# Fitting a minibinder to a bacterial phosphohistidine phosphatase

The binder covers a loop-rich surface of a bacterial phosphohistidine phosphatase, where prolines lie among acidic and basic side chains. It is a 66-residue minibinder with three helices. Nothing here has been tested in a laboratory: all structures and effects on binding are computed.

Target sequence: MRYLIVVRHATAEDPEPGRTDVERALTKKGRRQCARLRAWAEDPGALGRFGPVTAVVSAAARTRETFERGFAGTSLVAESFESPALYNGRRPVGVEDVVVELVAHDTAARSLLVVGHNPTVREVVDVLGLGVPLSREGWFPKGGAVVLELADGRPIGAGGHRCVGFFDPTAED

Starting binder sequence: DIQDELREIIAKMSKKERKKLLKEVMEEMFEVEEELKHHHHHHHHHHELKELYDFLKAVQYILDQY

The two are predicted to dock like this:
């Protein structure tokens, strides 16, 4: 059984005029969220049981830092790639584009982890997942992780992937 | 550009105002989405509903950056 872990980057600085969006950094709160993610990634009773993964990380400072602080160097992560195709510029990346990127890095031997942005990561879990515990009015929490089960022979893009984990590092903020 | 105008307006809001607007936008998007799924179209204009949905998605996208 393989898994897809969908992660939203941790809390970042607010957008500001005259500042390059791709360079917005995590806040102190965001870094605390990453510490909680890292504890779960190292715990075989939590996120650690869903590895090893190939990680695909959006090409922004906030997604890169979320991955580096939350997951890099743990036994959960076997390898990682940065993907500019996952970065939400003036328009959000669509679910189909995320699936293309995941398939491009998919191996039969490993699970997958993606670090991205809202609304894209919310749409990914809505379109591909079943039983995801996110309310209609709620968003995918900052630094949150949703774990989808990938059955053998079922394409990632086919959807119907059962949610088997949800980790919200903002629950103790 | 309409997105640039929206960004300027939303940037001037307080954190509380942005949270309230996001909740309202998401509620309205749900209602519009349900109307677009309706099997009987004699009560609604599909083109106008789709334009409204696209506008709400644009507002949501900007708000979600905060």
């Amino acid at each position: 059984m393989r898994y897809l872990i969908v992660v939203r980057h941790a809390t970042a600085e607010d957008p500001e005029p005259g500042r390059t969006d791709v360079e917005r950094a995590l806040t102190k709160k965001g870094r605390r969220q990453c510490a909680r993610l890292r504890a779960w990634a190292e715990d075989p009773g939590a996120l650690g049981r869903f590895g090893p993964v190939t990680a695909v990380v959006s090409a922004a400072a906030r997604t890169r830092e979320t991955f580096e602080r939350g997951f890099a160097g743990t036994s959960l992560v076997a390898e990682s790639f940065e993907s500019p195709a996952l970065y939400n510029g003036r328009r959000p990346v669509g679910v189909e584009d995320v699936v293309v990127e995941l398939v491009a890095h998919d191996t039969a031997a490993r699970s997958l982890l993606v670090v991205g942005h809202n609304p894209t990561v919310r749409e990914v879990v809505d379109v591909l997942g079943l039983g995801v515990p996110l309310s209609r009015e709620g968003w995918f929490p900052k630094g949150g992780a949703v774990v989808l089960e990938l059955a053998d022979g079922r394409p990632i893009g086919a959807g119907g992937h059962r949610c088997v984990g949800f980790f919200d590092p903002t629950a103790e903020d | 550009d309409i997105q640039d105008e929206l960004r300027e307006i939303i940037a001037k809001m307080s954190k509380k105002e942005r949270k309230k607007l996001l909740k309202e936008v998401m509620e309205e998007m749900f209602e519009v989405e349900e109307e677009l799924k309706h099997h009987h179209h004699h009560h609604h204009h599909h083109h106008e509903l789709k334009e409204l949905y696209d506008f709400l998605k644009a507002v949501q996208y900007i708000l979600d950056q905060y």

In the starting model, the binder's first helix lies by target R90, its second by R136 and W139, and its third along target residues N88 to P92, P119 and E123. Each mutant is made from the running best, initially this starting design, and compared with it.

## The C-terminal end and the third helix

What does Y66H do at the binder's tip? Y66 rests against target D14 and P15, and its backbone hydrogen-bonds to K142. The mutant is predicted to bind more weakly. The model cannot place it reliably, so we can only infer that the smaller ring covers this patch less well.

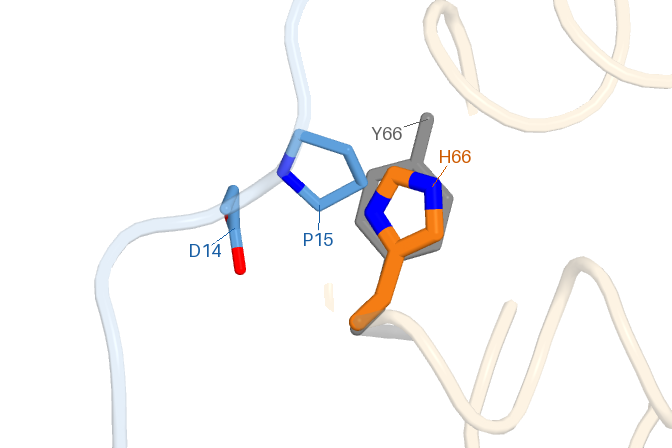
Y66H beside target D14 and P15, with the old side chain gray, the new one orange and target residues blue. Dashes in these pictures mark polar contacts in a single prediction; the description keeps to bonds found in a majority of the models.

How does Y61R fare? Binder Y61 hydrogen-bonds to the backbone of target N88 and G89 and lies against N88, R90, R91, P92 and P119. The replacement is predicted to destabilize the complex greatly. No dependable arrangement emerges, perhaps because it brings positive charge close to the target's arginines.

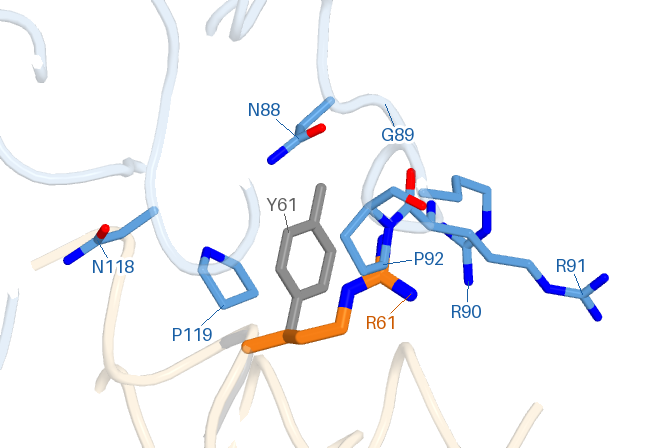
Y61R laid onto the earlier pose, with target N88 to P92 and P119.

What follows from Q65L? Binder Q65 only grazes target P15 and R24. The mutant is predicted to bind more tightly and becomes the running best. L65 settles against P15 and gains a backbone hydrogen bond to R24, while binder Q3 now meets target R90. Leucine probably suits the nonpolar proline ring better than glutamine does.

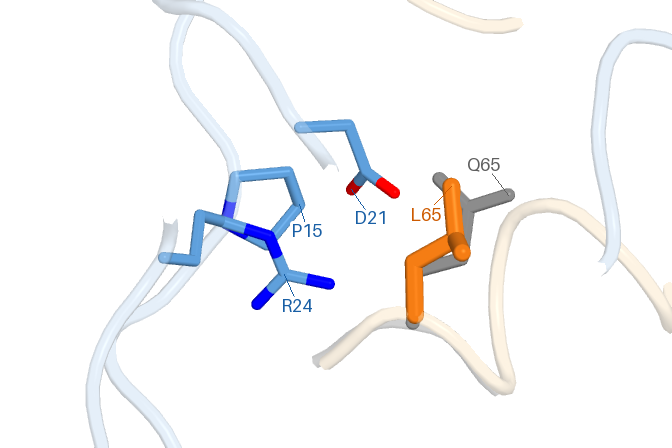
Q65L near target P15, D21 and R24.

What happens when Y66F removes a hydroxyl? The binder's tyrosine lies on target D14 and P15, with its backbone bonded to K142. This mutant is expected to be a much weaker binder. F66 keeps all those contacts, so they do not explain the result. A polar group on the ring may matter, which would fit histidine's milder penalty.

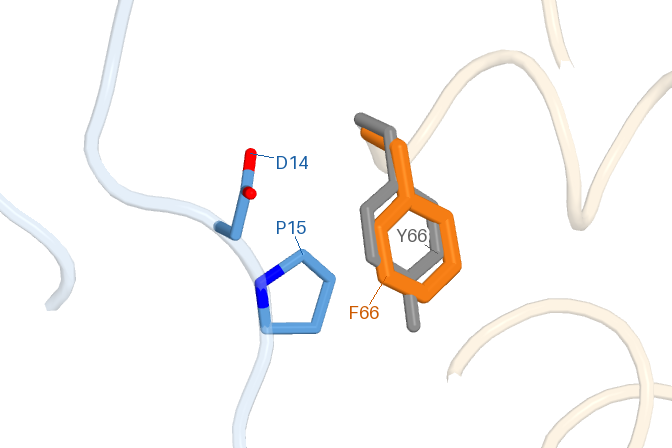
Y66F against target D14 and P15.

How does Y61M compare? Binder Y61 nestles against target P119 and the N88 to P92 loop, hydrogen-bonding to that loop's backbone. Methionine is predicted to destabilize the complex. It keeps most of the packing but loses the hydrogen bonds, a likely cause. Elsewhere, binder R18 loses its salt bridge to target D14.

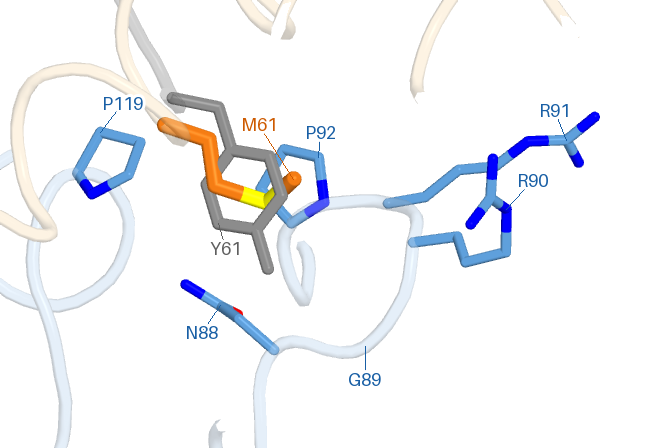
Y61M alongside target N88 to P92 and P119.

What comes of E27D+Y61K? Binder E27 sits near the like charge of target E137, and Y61 bonds to the backbone of target N88 and G89. The mutant is predicted to bind far more weakly, and its placement is uncertain. Lysine may be repelled much as arginine seems to be, but neither replacement is tested alone.

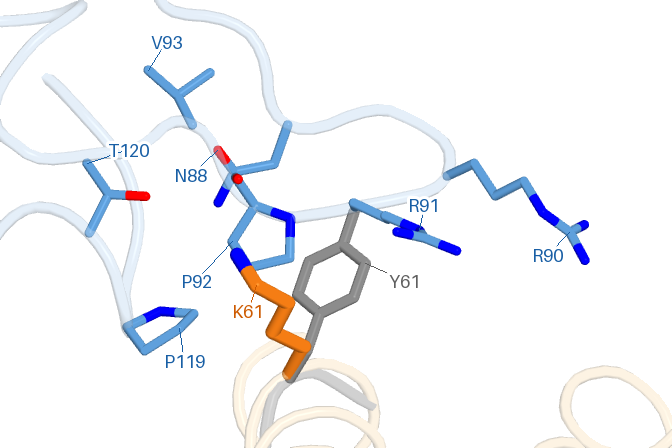
Y61K laid onto the earlier pose, with target N88, R90, R91, P92 and P119.

What about F30Y+L65F? Binder F30 leans on target R136, while L65 contacts target P15 and R24. Together the replacements are predicted to destabilize the complex. Those contacts persist and F65 also reaches target D21, but binder Q3 leaves target R90 and binder Y61 stops packing against G89. Added bulk may shift the binder, though either replacement could be responsible.

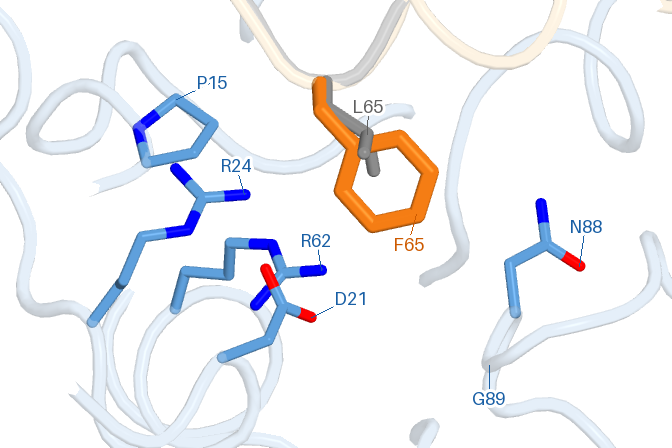
L65F among target P15, D21, R24 and R62.

## The third helix and its charged neighbors

What is the effect of Q60E? Binder Q60 makes only glancing contact with target P119. The replacement is predicted to stabilize the complex and is carried forward. E60 lies against P119 and forms a salt bridge with target R122. Since glutamate and glutamine are similar in size, the new charge is the likely reason.

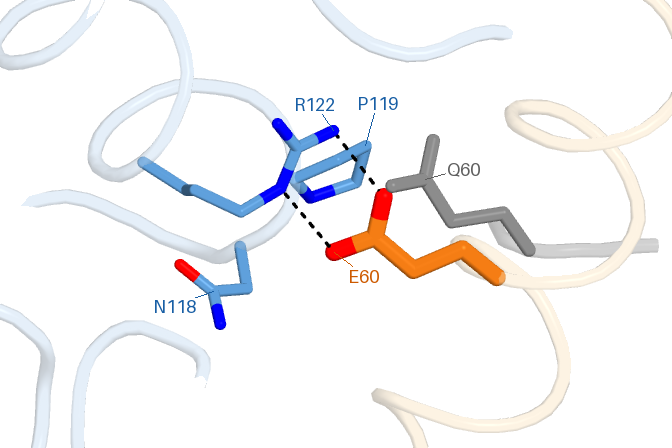
Q60E beside target N118, P119 and R122.

How does the complex respond to K57D+D64H? Binder K57 touches target P119 and forms a salt bridge with E123; binder D64 touches target N118 and holds R8 by a salt bridge and a backbone hydrogen bond. A much weaker binder is expected. The model finds no convincing placement. Losing these charge pairs could explain it, although the replacements' separate shares are unknown.

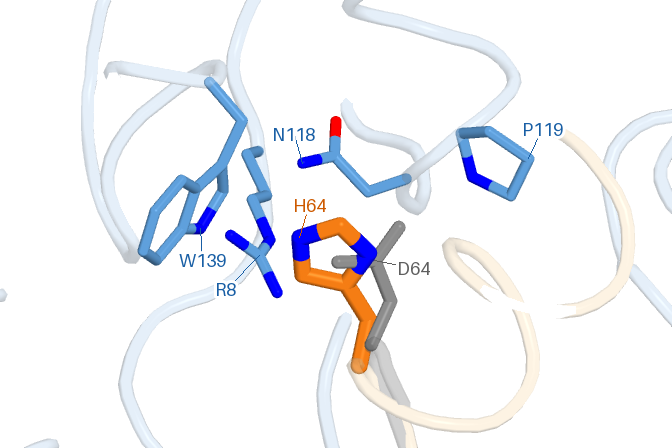
D64H laid onto the earlier pose, with target R8, N118, P119 and W139.

Where does E33K+Y61H lead? Binder E33 lies near the similarly charged target D126, while Y61 bonds to the backbone of target N88 and G89. Predicted to bind more tightly, this mutant becomes the running best. K33 forms a salt bridge with D126, and H61 hydrogen-bonds to the backbone of target G89 and R90 while resting on P92 and P119. Turning repulsion into attraction plausibly helps, and histidine may preserve tyrosine's role, but the credit belongs to the pair.

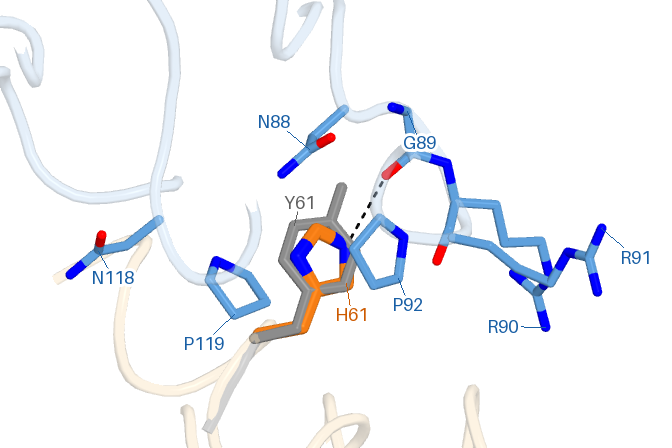
Y61H with target N88 to P92, N118 and P119.

What does L65H change? Binder L65 sits on target P15, with its backbone bonded to R24. The mutant is expected to be a weaker binder. H65 touches both residues but lacks the hydrogen bond. As with glutamine, a more polar side chain seems to fit this spot less well than leucine.

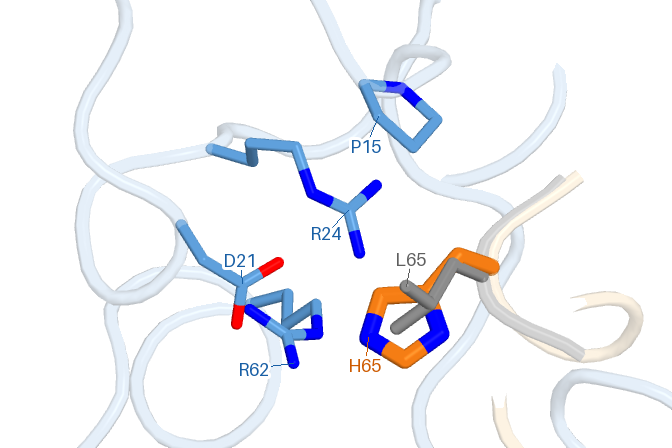
L65H near target P15, D21, R24 and R62.

## The first and third helices

What does Q3E bring? Binder Q3 lies along target R90 and hydrogen-bonds to its backbone. Predicted binding is essentially unchanged, so the running best keeps glutamine. E3 forms salt bridges with target R90 and R91 instead, which may simply offset the lost contacts.

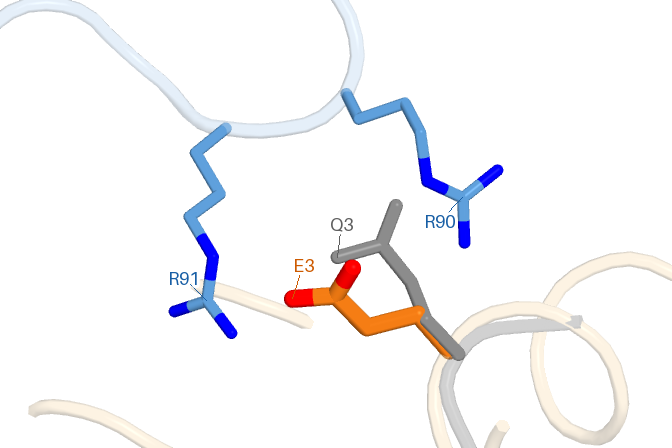
Q3E beside target R90 and R91.

How does K57L+Y66F behave? Binder K57 contacts target P119 and pairs with E123, while Y66 meets target D14, P15 and K142. The combination is predicted to destabilize the complex severely. L57 keeps its packing without the salt bridge, F66 retains only P15, and binder D64 loses its backbone bond to target R8. Given its earlier result alone, Y66F is the likelier cause.

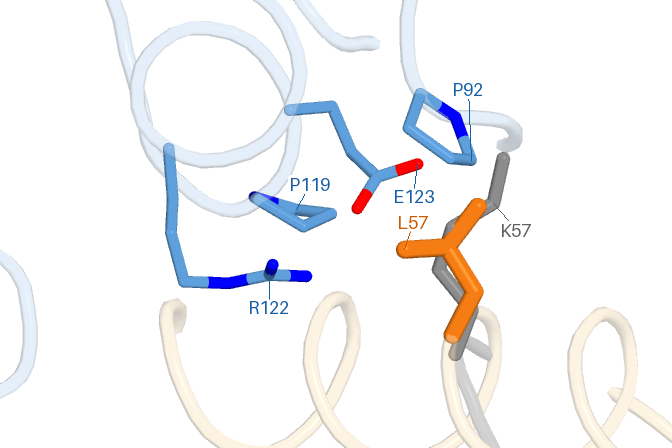
K57L from K57L+Y66F, with target P92, P119, R122 and E123.

And K57L by itself? Again the binder gives up a lysine that touches target P119 and forms a salt bridge with E123. The mutant is predicted to bind about as tightly as the running best and is not adopted. L57 lies against target P92, P119 and E123, so extra packing may compensate for the missing charge. This further implicates Y66F in the previous mutant.

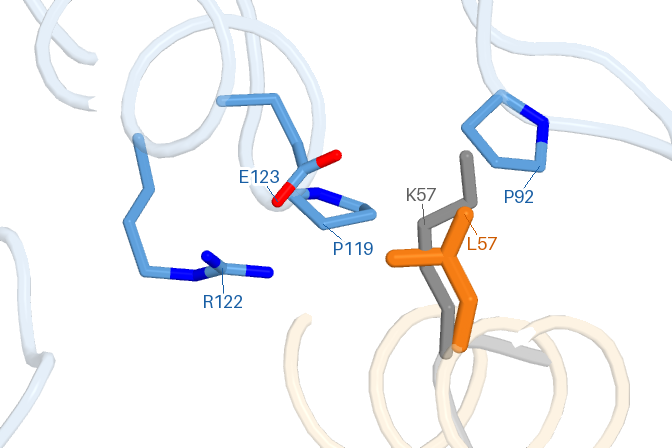
K57L alone, with target P92, P119, R122 and E123.

What results from E60L? Binder E60 rests on target P119 and pairs its charge with R122. This mutant is predicted to bind much more weakly. L60 touches target P119 and W139 but loses R122, and more distant contacts vanish too, including the salt bridge from binder K23 to target E137. With both glutamine and leucine trailing glutamate, the negative charge appears important.

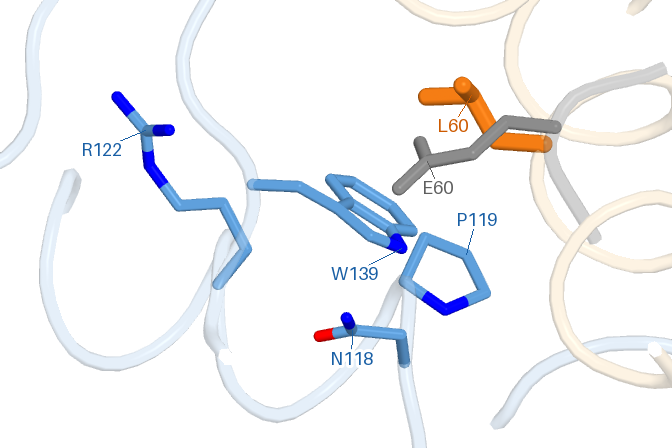
E60L among target N118, P119, R122 and W139.

How does R7N play out? Binder R7 hydrogen-bonds to the backbone of target R90, while their positive charges lie close together. The complex is predicted to be about as stable as before, and the running best stands. N7 has no lasting contact with the target, so relief from repulsion may balance the lost bond.

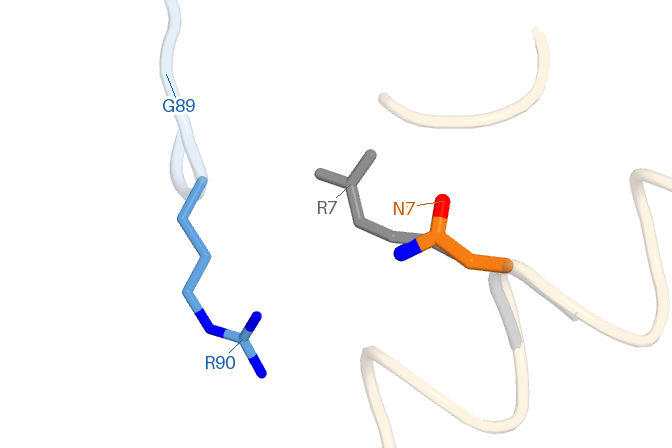
R7N near target G89 and R90.

What does H61D+Y66L do? Binder H61 bonds to the backbone of target G89 and R90 and touches P92 and P119; binder Y66 contacts target D14, P15 and K142. The mutant is expected to be a far weaker binder. It cannot be positioned with confidence. Removing both rings probably sacrifices packing against the prolines, but the two effects cannot be separated.

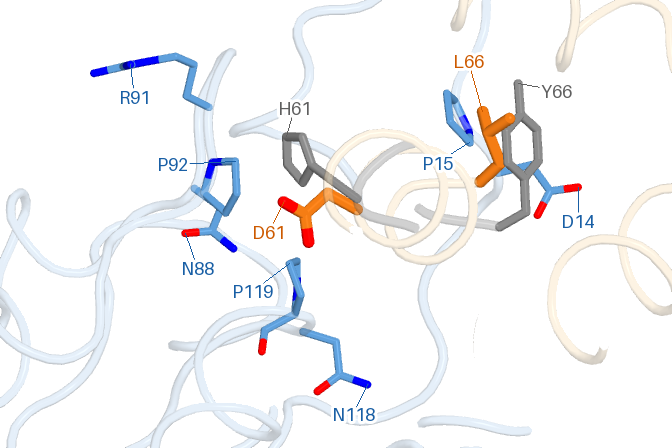
H61D+Y66L laid onto the earlier pose, with target D14, P15, N88, R91, P92 and P119.

## The whole interface

The best design overall carries E33K+Q60E+Y61H+Q65L. Its interface is modelled with confidence, and it is predicted to bind far more tightly than the starting design.

Final binder sequence: DIQDELREIIAKMSKKERKKLLKEVMEEMFEVKEELKHHHHHHHHHHELKELYDFLKAVEHILDLY

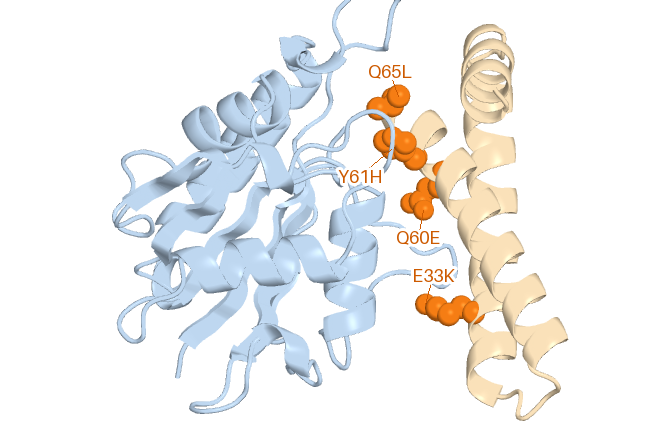
The final complex, with the target pale blue, the binder pale orange and side chains that differ from the start as orange spheres.

The predictions favor a binder anchored by the end of its third helix and its C-terminal residue. Position 60 does best with glutamate facing target R122. Position 61 suits a ring that can hydrogen-bond to the target's loop backbone, either histidine or tyrosine. Around target P15, the preferred side chains are leucine at binder position 65 and tyrosine at 66. Lysine at 33 and aspartate at 64 complement target D126 and R8, although the evidence for each comes from paired replacements.

The predictions argue against arginine or methionine at binder position 61, leucine at 60, histidine at 65, and phenylalanine or histidine at 66. Paired replacements also cast doubt on lysine or aspartate at 61 and phenylalanine at 65. Positions 3, 7 and 57 tolerate the single replacements tried, so a salt bridge's predicted value depends on where it sits and what it replaces.